The target is an RnfH family protein from Undibacterium.

Target sequence: MDKQFMQRIKIELCYALPNASPVLIPLLVESGTKPQQVMAYLSAPQLNDVQSLLQNHSVWAVFGKKKNADYCLLEGDRLELCRPLIADPMSARRLRAKREHKSGKM

Starting nanobody, numbered sequentially along the chain: EVQLVESGGGLVQPGGSLRLSCAASGVTLSTLLVGWFRQAPGKGREFVATHVVLGSIVRTNYADSVKGRFTISRDNAGNSVYLQMNSLRAEDTAVYYCLFMKLSTSGSDGPYFYWGQGTQVTVSS

A model of the two together, with the target as the first chain:
């Protein structure tokens, strides 16, 4: 057991579904946790909300600044799911698992 | 390349059982989330069951409508996920899709979502 994986940090997760009030969820996560790993700490309804937003091209941000997948969360961070520009889907690399939108045949 | 193949769907009477299987290739055991979603005719895709693993964290989640009737399980050695569906009802009629969510590695935007093509489940007397 390494020291960096035994400590817990407090963060807040913030998101809003379309036409809904923002949700603010305080979380206690292991030190070294990255944005997408936060999904392991969510209840079933929260997990479904976050999965849906990510599939619809929302991006991770901390205090309004976009963060990539290797950012390690820090004590007191407010982790946010932010909408991208509405005009187009996000890059193919981030969306390649969304084949069902383009190939939804039997 | 990641490929997911669902199987085990079919026609069953109310109260019956089915076991869905999803075989994945090109996916490592570092997958954060595996799950099942379904889409009924004329409706959006809805959550059914998920299994989440991150380090020591292991969580299984179910939609309220299927709790106590459906069981998700995973075979880590075979990269397969299963959905045991018991006490089936007409409202369970849908195309069932498996989902694998892979964490992105350093320097990319991830996560990556991989969906199967779906397997039809029809519950009818």

All structures and effects on binding described here come from computational prediction, and none has been measured.

## Design 1

I57M+S106H+Y112D is predicted to bind more weakly than the starting nanobody, which remains the working design. In CDR2, Met57 rests against target Tyr41 as isoleucine did, and CDR3 position 112 has no steady contact with either side chain. His106, however, loses serine's hydrogen bond and packing with target Asp70, and nearby Ser104 loses a hydrogen bond to target Gln36. The larger ring may fit this stretch of CDR3 poorly.

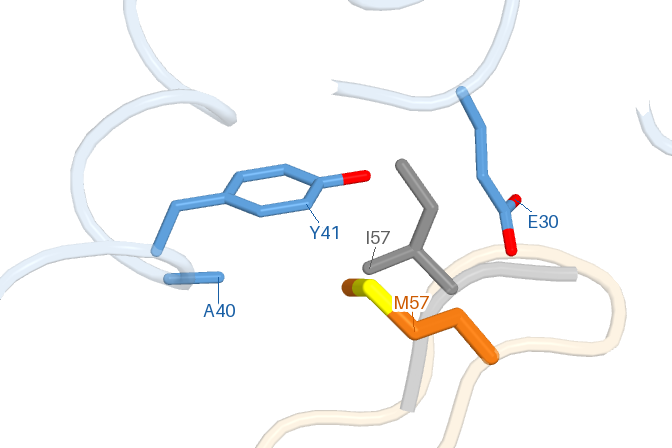
I57M near target Glu30, Ala40 and Tyr41, with the old binder laid onto the new pose; old side chains are gray, new ones orange and target residues blue. In every panel, a dashed line is a polar contact in that particular model; the discussion ignores those that don't recur across predictions.

## Design 2

The predicted effect of L54I+G107D+Y114Q is negative. In the working design, CDR2 Leu54 packs against target Gln37 and Ala40, Gly107 grazes target Asn68, and Tyr114 has no steady partner. The variant cannot be placed reliably, so its contacts are unknown. Moving the branch point at 54 or losing a flexible glycine could disturb the fit.

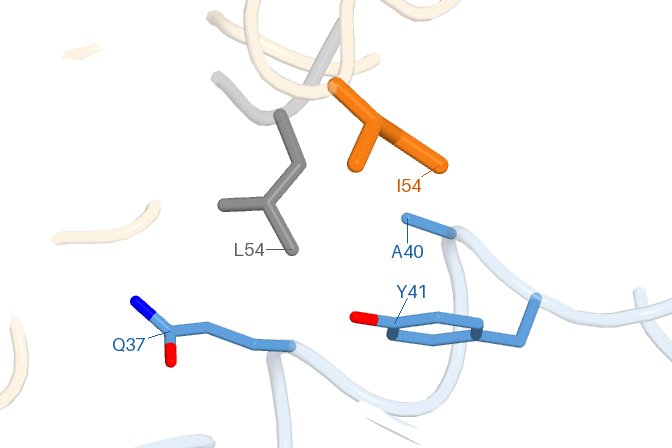
L54I laid onto the earlier pose, beside target Gln37, Ala40 and Tyr41.

## Design 3

K102A+S108G+D109T is predicted to be very damaging. These CDR3 residues hardly engage the target: Ser108 brushes target Ala69, Asp109 brushes target Lys66, and binder Lys102 makes no lasting contact. No dependable complex emerges for the variant, and the old contacts do not explain so large a loss.

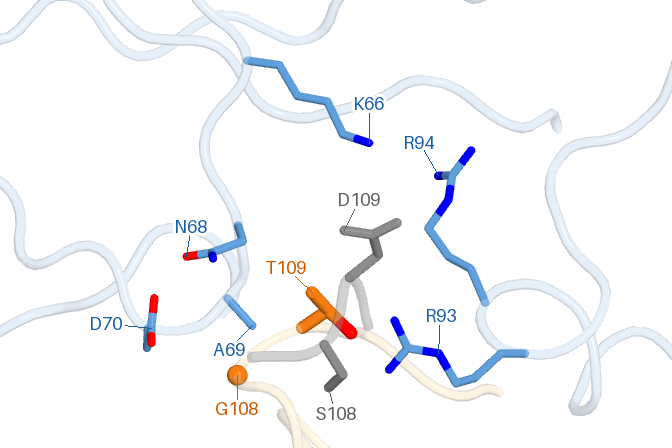
D109T and S108G overlaid on the earlier pose, with target Lys66, Asn68, Ala69 and Asp70.

## Design 4

With L33I+F113Y+Y114V, the nanobody is predicted to bind much more weakly. Before the changes, CDR1 Leu33 meets target Leu47, and CDR3 Phe113 lies against the target's helical residues Gln51, Leu54 and Gln55. Tyrosine adds a hydroxyl that may be hard to accommodate there, but the new pose is uncertain and the three effects cannot be separated.

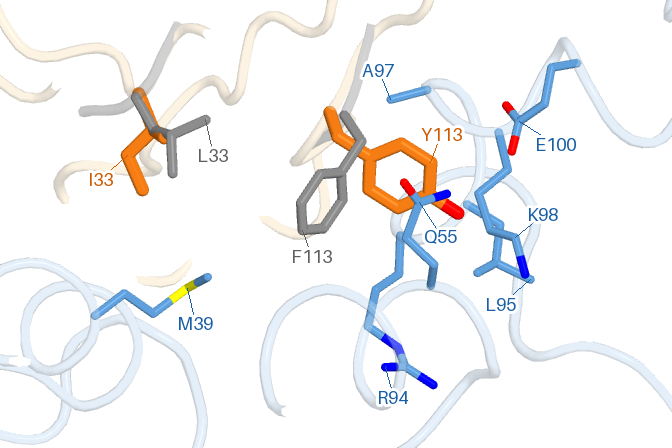
F113Y and L33I laid onto the earlier pose, with target residues including Met39 and Gln55.

## Design 5

S56P+L103I+T105I has a strongly negative predicted effect. Binder Leu103 normally packs against target Gln36 and Gln37, while Ser56 and Thr105 only skim target Glu30 and Ala69, respectively. Proline restricts the CDR2 backbone, and isoleucine at 103 brings bulk closer to the CDR3 backbone. Either could reshape a loop, though there is no trustworthy structure to confirm it.

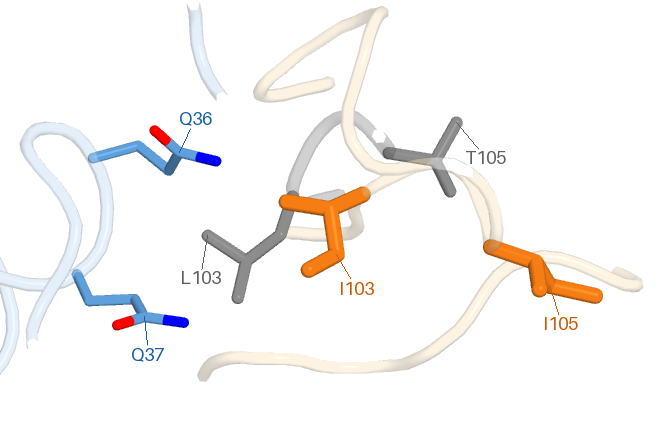
L103I and T105I with target Gln36 and Gln37.

## Design 6

Weaker binding is predicted for L54F+D109S+Y112K. Of the three original residues, only binder Leu54 has substantial contacts, with target Gln37 and Ala40. An aromatic ring may suit that helical surface less well, and the other two changes make CDR3 more positive. The variant's placement is unresolved, so both explanations remain tentative.

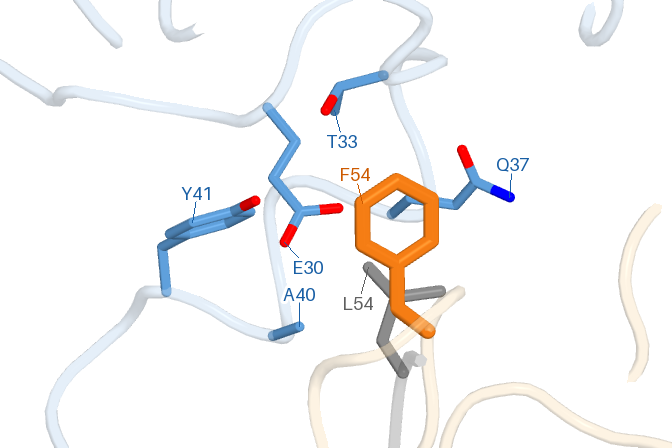
L54F among target Glu30, Thr33, Gln37, Ala40 and Tyr41.

## Design 7

L33F+M101L+Y114L is predicted to be highly damaging. Binder Leu33 and Met101 make hydrophobic contacts with target Leu47 and Met39, respectively. Their replacements are also hydrophobic, yet no convincing pose results. Shape may matter here, since phenylalanine is bulkier than leucine, and leucine lacks methionine's slender reach.

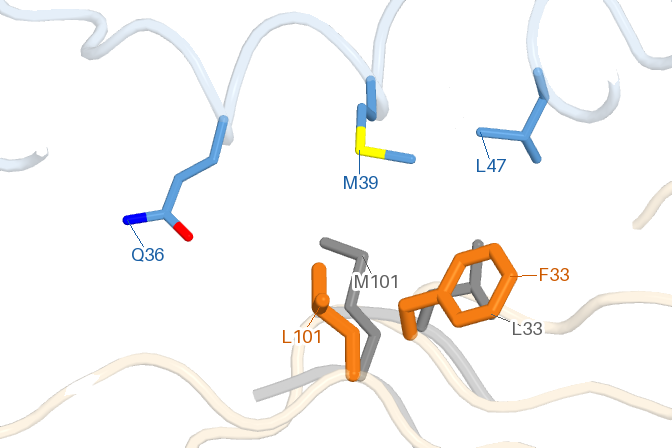
L33F and M101L superposed on the earlier pose, near target Gln36, Met39 and Leu47.

## Design 8

For L54F+I57V+S104G, the predicted effect is negative. The pose shifts: Phe54 lies against target Thr33, Gln37 and Tyr41, giving up leucine's contact with Ala40, and the shorter Val57 meets target Glu30 instead of Tyr41. Gly104 keeps the backbone hydrogen bond to target Gln36 but loses the side-chain one, and Ser106 stops packing against target Asp70. The rearranged contacts apparently fail to make up for those lost.

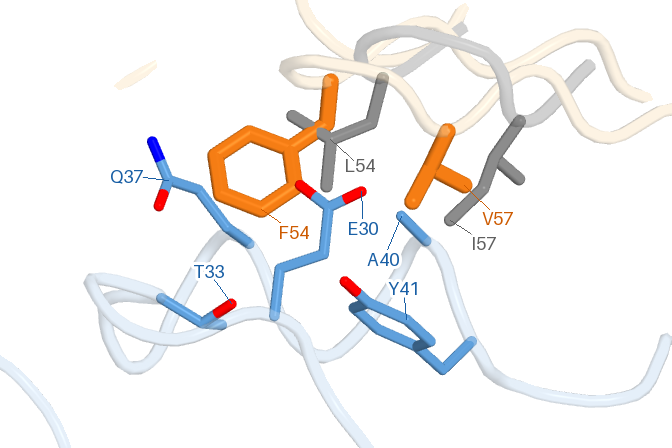
L54F and I57V with target Glu30, Thr33, Gln37, Ala40 and Tyr41.

## Design 9

S106L+F113Q+Y114E is predicted to bind far more weakly. Leucine cannot reproduce the side-chain hydrogen bond from Ser106 to target Asp70, and it needs more room. Glutamine at 113 removes the ring that covers target Gln51, Leu54 and Gln55. Crowding and lost nonpolar packing are plausible causes, although the new contacts cannot be established.

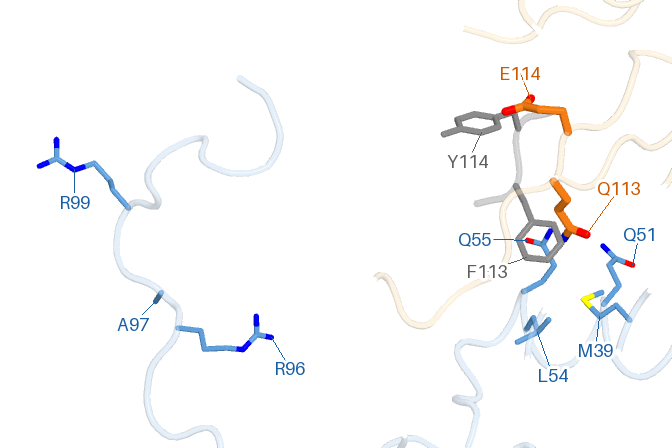
F113Q and Y114E with target residues including Met39, Gln51, Leu54 and Gln55.

## Design 10

The prediction for L33K+S56H+Y114W is strongly negative. Binder positions 56 and 114 have little or no contact beforehand, whereas Leu33 sits against target Leu47. Putting a charge beside that hydrophobic side chain is likely to be costly, but this is an inference from the old structure, as the variant has no reliable pose.

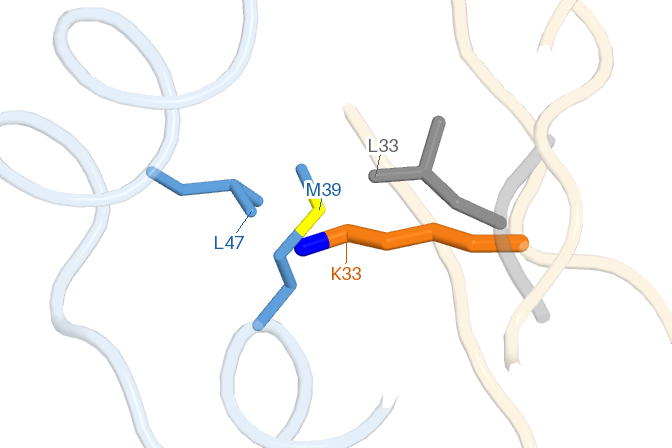
L33K laid onto the earlier pose, beside target Met39 and Leu47.

## Design 11

G55R+S106G+S108D is predicted to bind more tightly and becomes the working design. Where CDR2 Gly55 had no steady contact, Arg55 packs against target Glu30, forms a salt bridge with it and hydrogen-bonds to target Thr33. A long, positive side chain suits an acidic partner that glycine cannot reach.

In CDR3, Gly106 gives up serine's hydrogen bond and only brushes target Asp70, so that bond appears dispensable. Asp108 lightly touches target Asn68 and Ala69. As the pose shifts, Asp109 gains packing and a salt bridge with target Lys98, and Tyr112 meets target Lys102. Arg55 is an appealing explanation for the gain, but it is not tested alone.

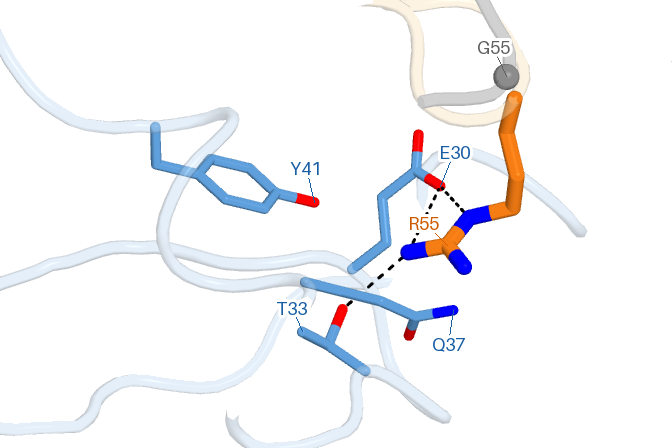
G55R with target Glu30, Thr33, Gln37 and Tyr41.

## Design 12

S104A is predicted to be advantageous and is carried forward. Alanine retains the backbone hydrogen bond to target Gln36 while losing the one made by serine's hydroxyl. Elsewhere, Asp109 and Tyr112 stop packing against target Lys98 and Lys102. The gain belongs to this single change, though the contacts do not explain it. Alanine may favor a useful CDR3 conformation.

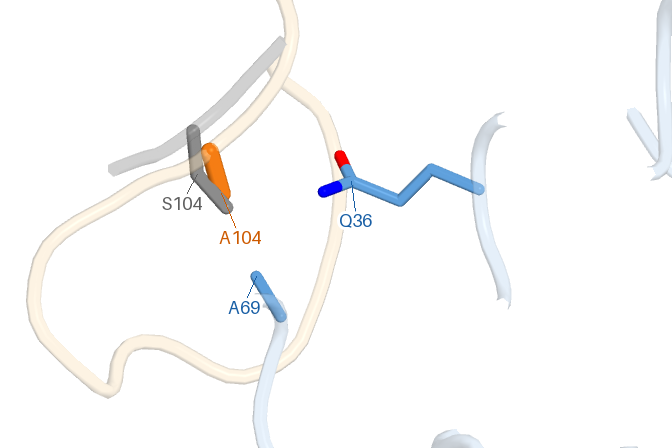
S104A beside target Gln36 and Ala69.

## Design 13

The predicted effect of L33I+K102L+D109S is positive, and all three changes join the working design. Ile33 keeps leucine's contact with target Leu47, and Leu102 just reaches target Gln36, where lysine had no steady partner. Asp109, which by now packs against target Val59 and forms a salt bridge with target Lys66, gives way to a serine that hydrogen-bonds to the backbone of target Trp60.

The backbone of neighboring Gly110 also bonds to Trp60, while Met101 gains contact with target Gln51 and Pro111 with target Met39. A small, neutral residue may let CDR3 settle against the target strand. L33I and D109S each appeared earlier in an unfavorable combination, a reminder that a group's outcome need not apply to each member.

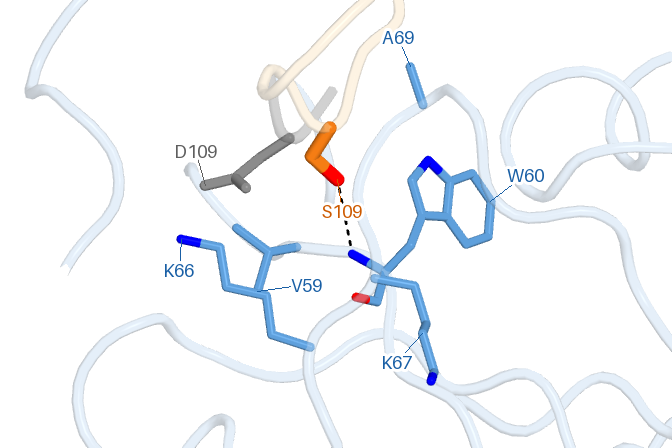
D109S with target Val59, Trp60, Lys66, Lys67 and Ala69.

## Design 14

R59K+G110H+F113H is predicted to bind more weakly than the updated working design. CDR2 Arg59 hydrogen-bonds to the backbone of target Ala40, Tyr41 and Leu42; lysine, without arginine's broad array of donors, misses Tyr41. His113 keeps target Leu54 but loses phenylalanine's packing with Gln51 and Gln55.

His110 trades glycine's bond to target Trp60 for contacts with target His57 and Val59 and a bond to the Ser58 backbone. Ser109 also releases Trp60, and Met101 and Leu103 lose some packing. New contacts with target Gln36 and Gln37 apparently do not compensate.

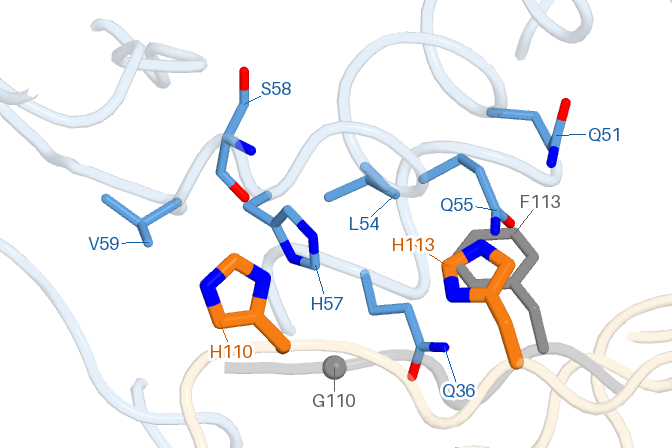
G110H and F113H with target Gln51, Leu54, Gln55, His57, Ser58 and Val59.

## Design 15

L54T+L103Y+F113I is predicted to be severely damaging. All three changes alter packing residues. Threonine offers target Gln37 and Ala40 less nonpolar surface, tyrosine adds bulk beside target Gln36 and Gln37, and isoleucine removes the flat ring over target Gln51, Leu54 and Gln55. With no credible pose for the variant, their shares in the loss are unknown.

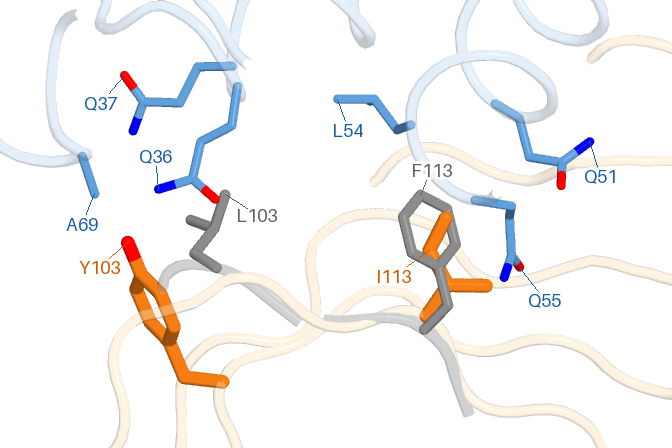
L103Y and F113I overlaid on the earlier pose, near target Gln36, Gln37, Gln51, Leu54 and Gln55.

## Design 16

T31I is predicted to be tolerated, leaving binding about the same, and the working design keeps threonine. Neither side chain at this CDR1 position contacts the target steadily, which fits the neutral result. Binder Pro111 loses its contact with target Leu54 at no evident cost.

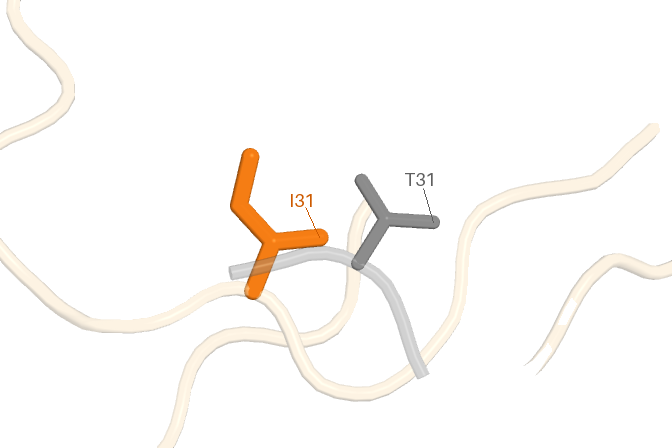
T31I, with no target residue close enough to be drawn.

## Design 17

Much weaker binding is predicted for I33T+D108N+F113Y. Threonine makes the partner of target Leu47 smaller and more polar. Asp108 bonds to target Ala69 backbone to backbone, which asparagine could in principle preserve, but the new arrangement is uncertain. F113Y again accompanies a large loss, suggesting without proving that the surface around target Leu54 disfavors the added hydroxyl.

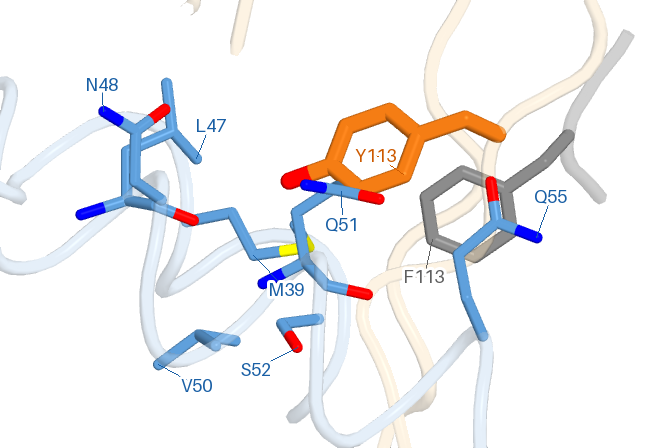
F113Y laid onto the earlier pose, with target residues including Met39, Leu47, Gln51 and Gln55.

## Design 18

I57R+L103V+G106Y has a large negative predicted effect. Arginine puts a charge where Ile57 lies against target Tyr41, and valine shortens the side chain meeting target Gln36 and Gln37. Gly106 now bonds through its backbone to target Asp70, a close approach that tyrosine might obstruct. These remain possibilities, because the variant cannot be positioned with confidence.

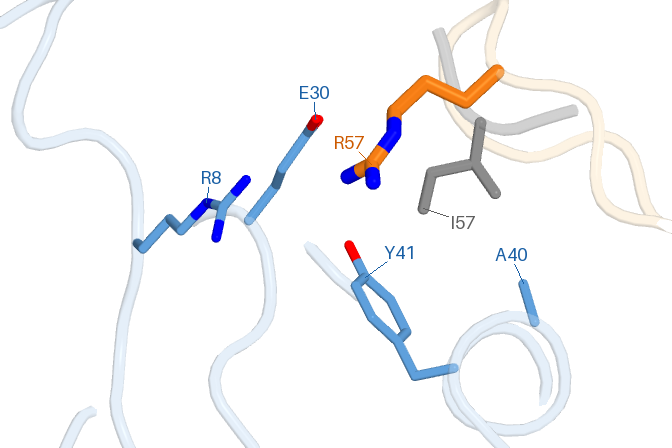
I57R superposed on the earlier pose, near target Arg8, Glu30, Ala40 and Tyr41.

## Design 19

L32I+V52L+G110Y is predicted to bind far more weakly. In the working design, Leu32 skims the target helix from Gln36 to Ala40, Val52 packs against Ala40, and the Gly110 backbone bonds to target Trp60. Larger residues at 52 and 110 could hold the loops away from the target, though no reliable complex is available to check this.

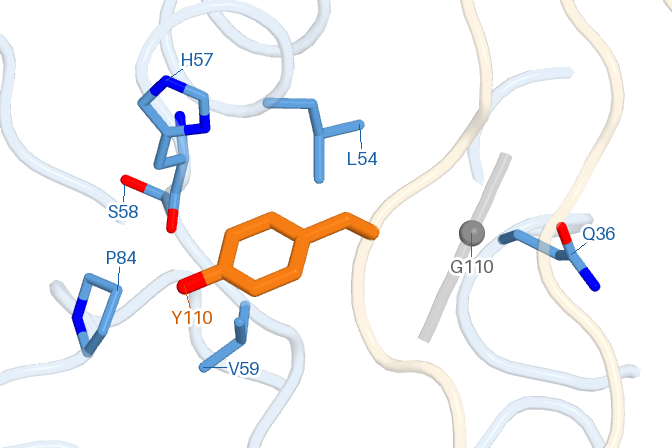
G110Y laid onto the earlier pose, with target residues including His57, Ser58 and Val59.

## What the target wants from a binder

The best design overall is design 13, which carries L33I+G55R+K102L+S104A+S106G+S108D+D109S. It is predicted to bind much more tightly than the start, with a confidently modelled interface.

Final sequence: EVQLVESGGGLVQPGGSLRLSCAASGVTLSTLIVGWFRQAPGKGREFVATHVVLRSIVRTNYADSVKGRFTISRDNAGNSVYLQMNSLRAEDTAVYYCLFMLLATGGDSGPYFYWGQGTQVTVSS

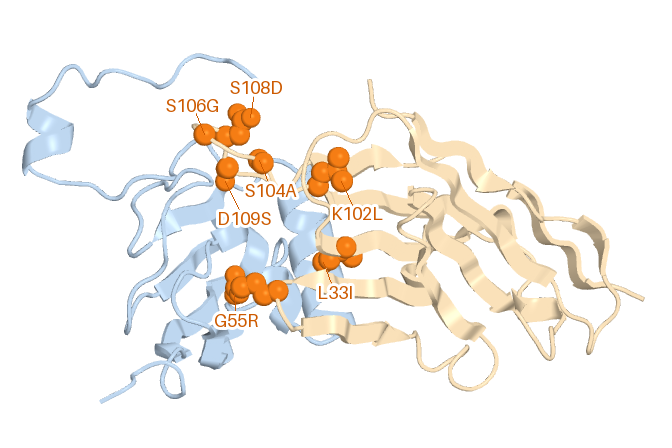
The whole final complex, with the target pale blue, the binder pale orange and side chains that differ from the start as orange spheres.

The predictions favor closely fitted nonpolar side chains along the target's helices. Binder Val52, Leu54, Ile57 and Leu103 cover target Gln36, Gln37, Ala40 and Tyr41. Isoleucine or leucine at 33 meets target Leu47, while Met101, Pro111 and Phe113 cover target Met39, Gln51, Leu54 and Gln55. Framework Phe47, Asn61 and Trp115, never varied, add contacts with target Ala44 and Gln55.

Around this packing, the favored polar partners are Arg55 for target Glu30, Thr33 and Tyr41, and Arg59 for the target backbone from Ala40 to Leu42. In CDR3, the predictions favor small residues: Ala104, Gly106, Ser109 and Gly110 bond to target Gln36, Asp70 and Trp60, largely through their own backbones.

The changes to avoid are bulk at binder positions 106 and 110, polar or aromatic residues at 33, and replacements of Leu54, Leu103 or Phe113, even conservative ones. Every design containing one is predicted to bind more weakly, although each was tried only alongside other changes.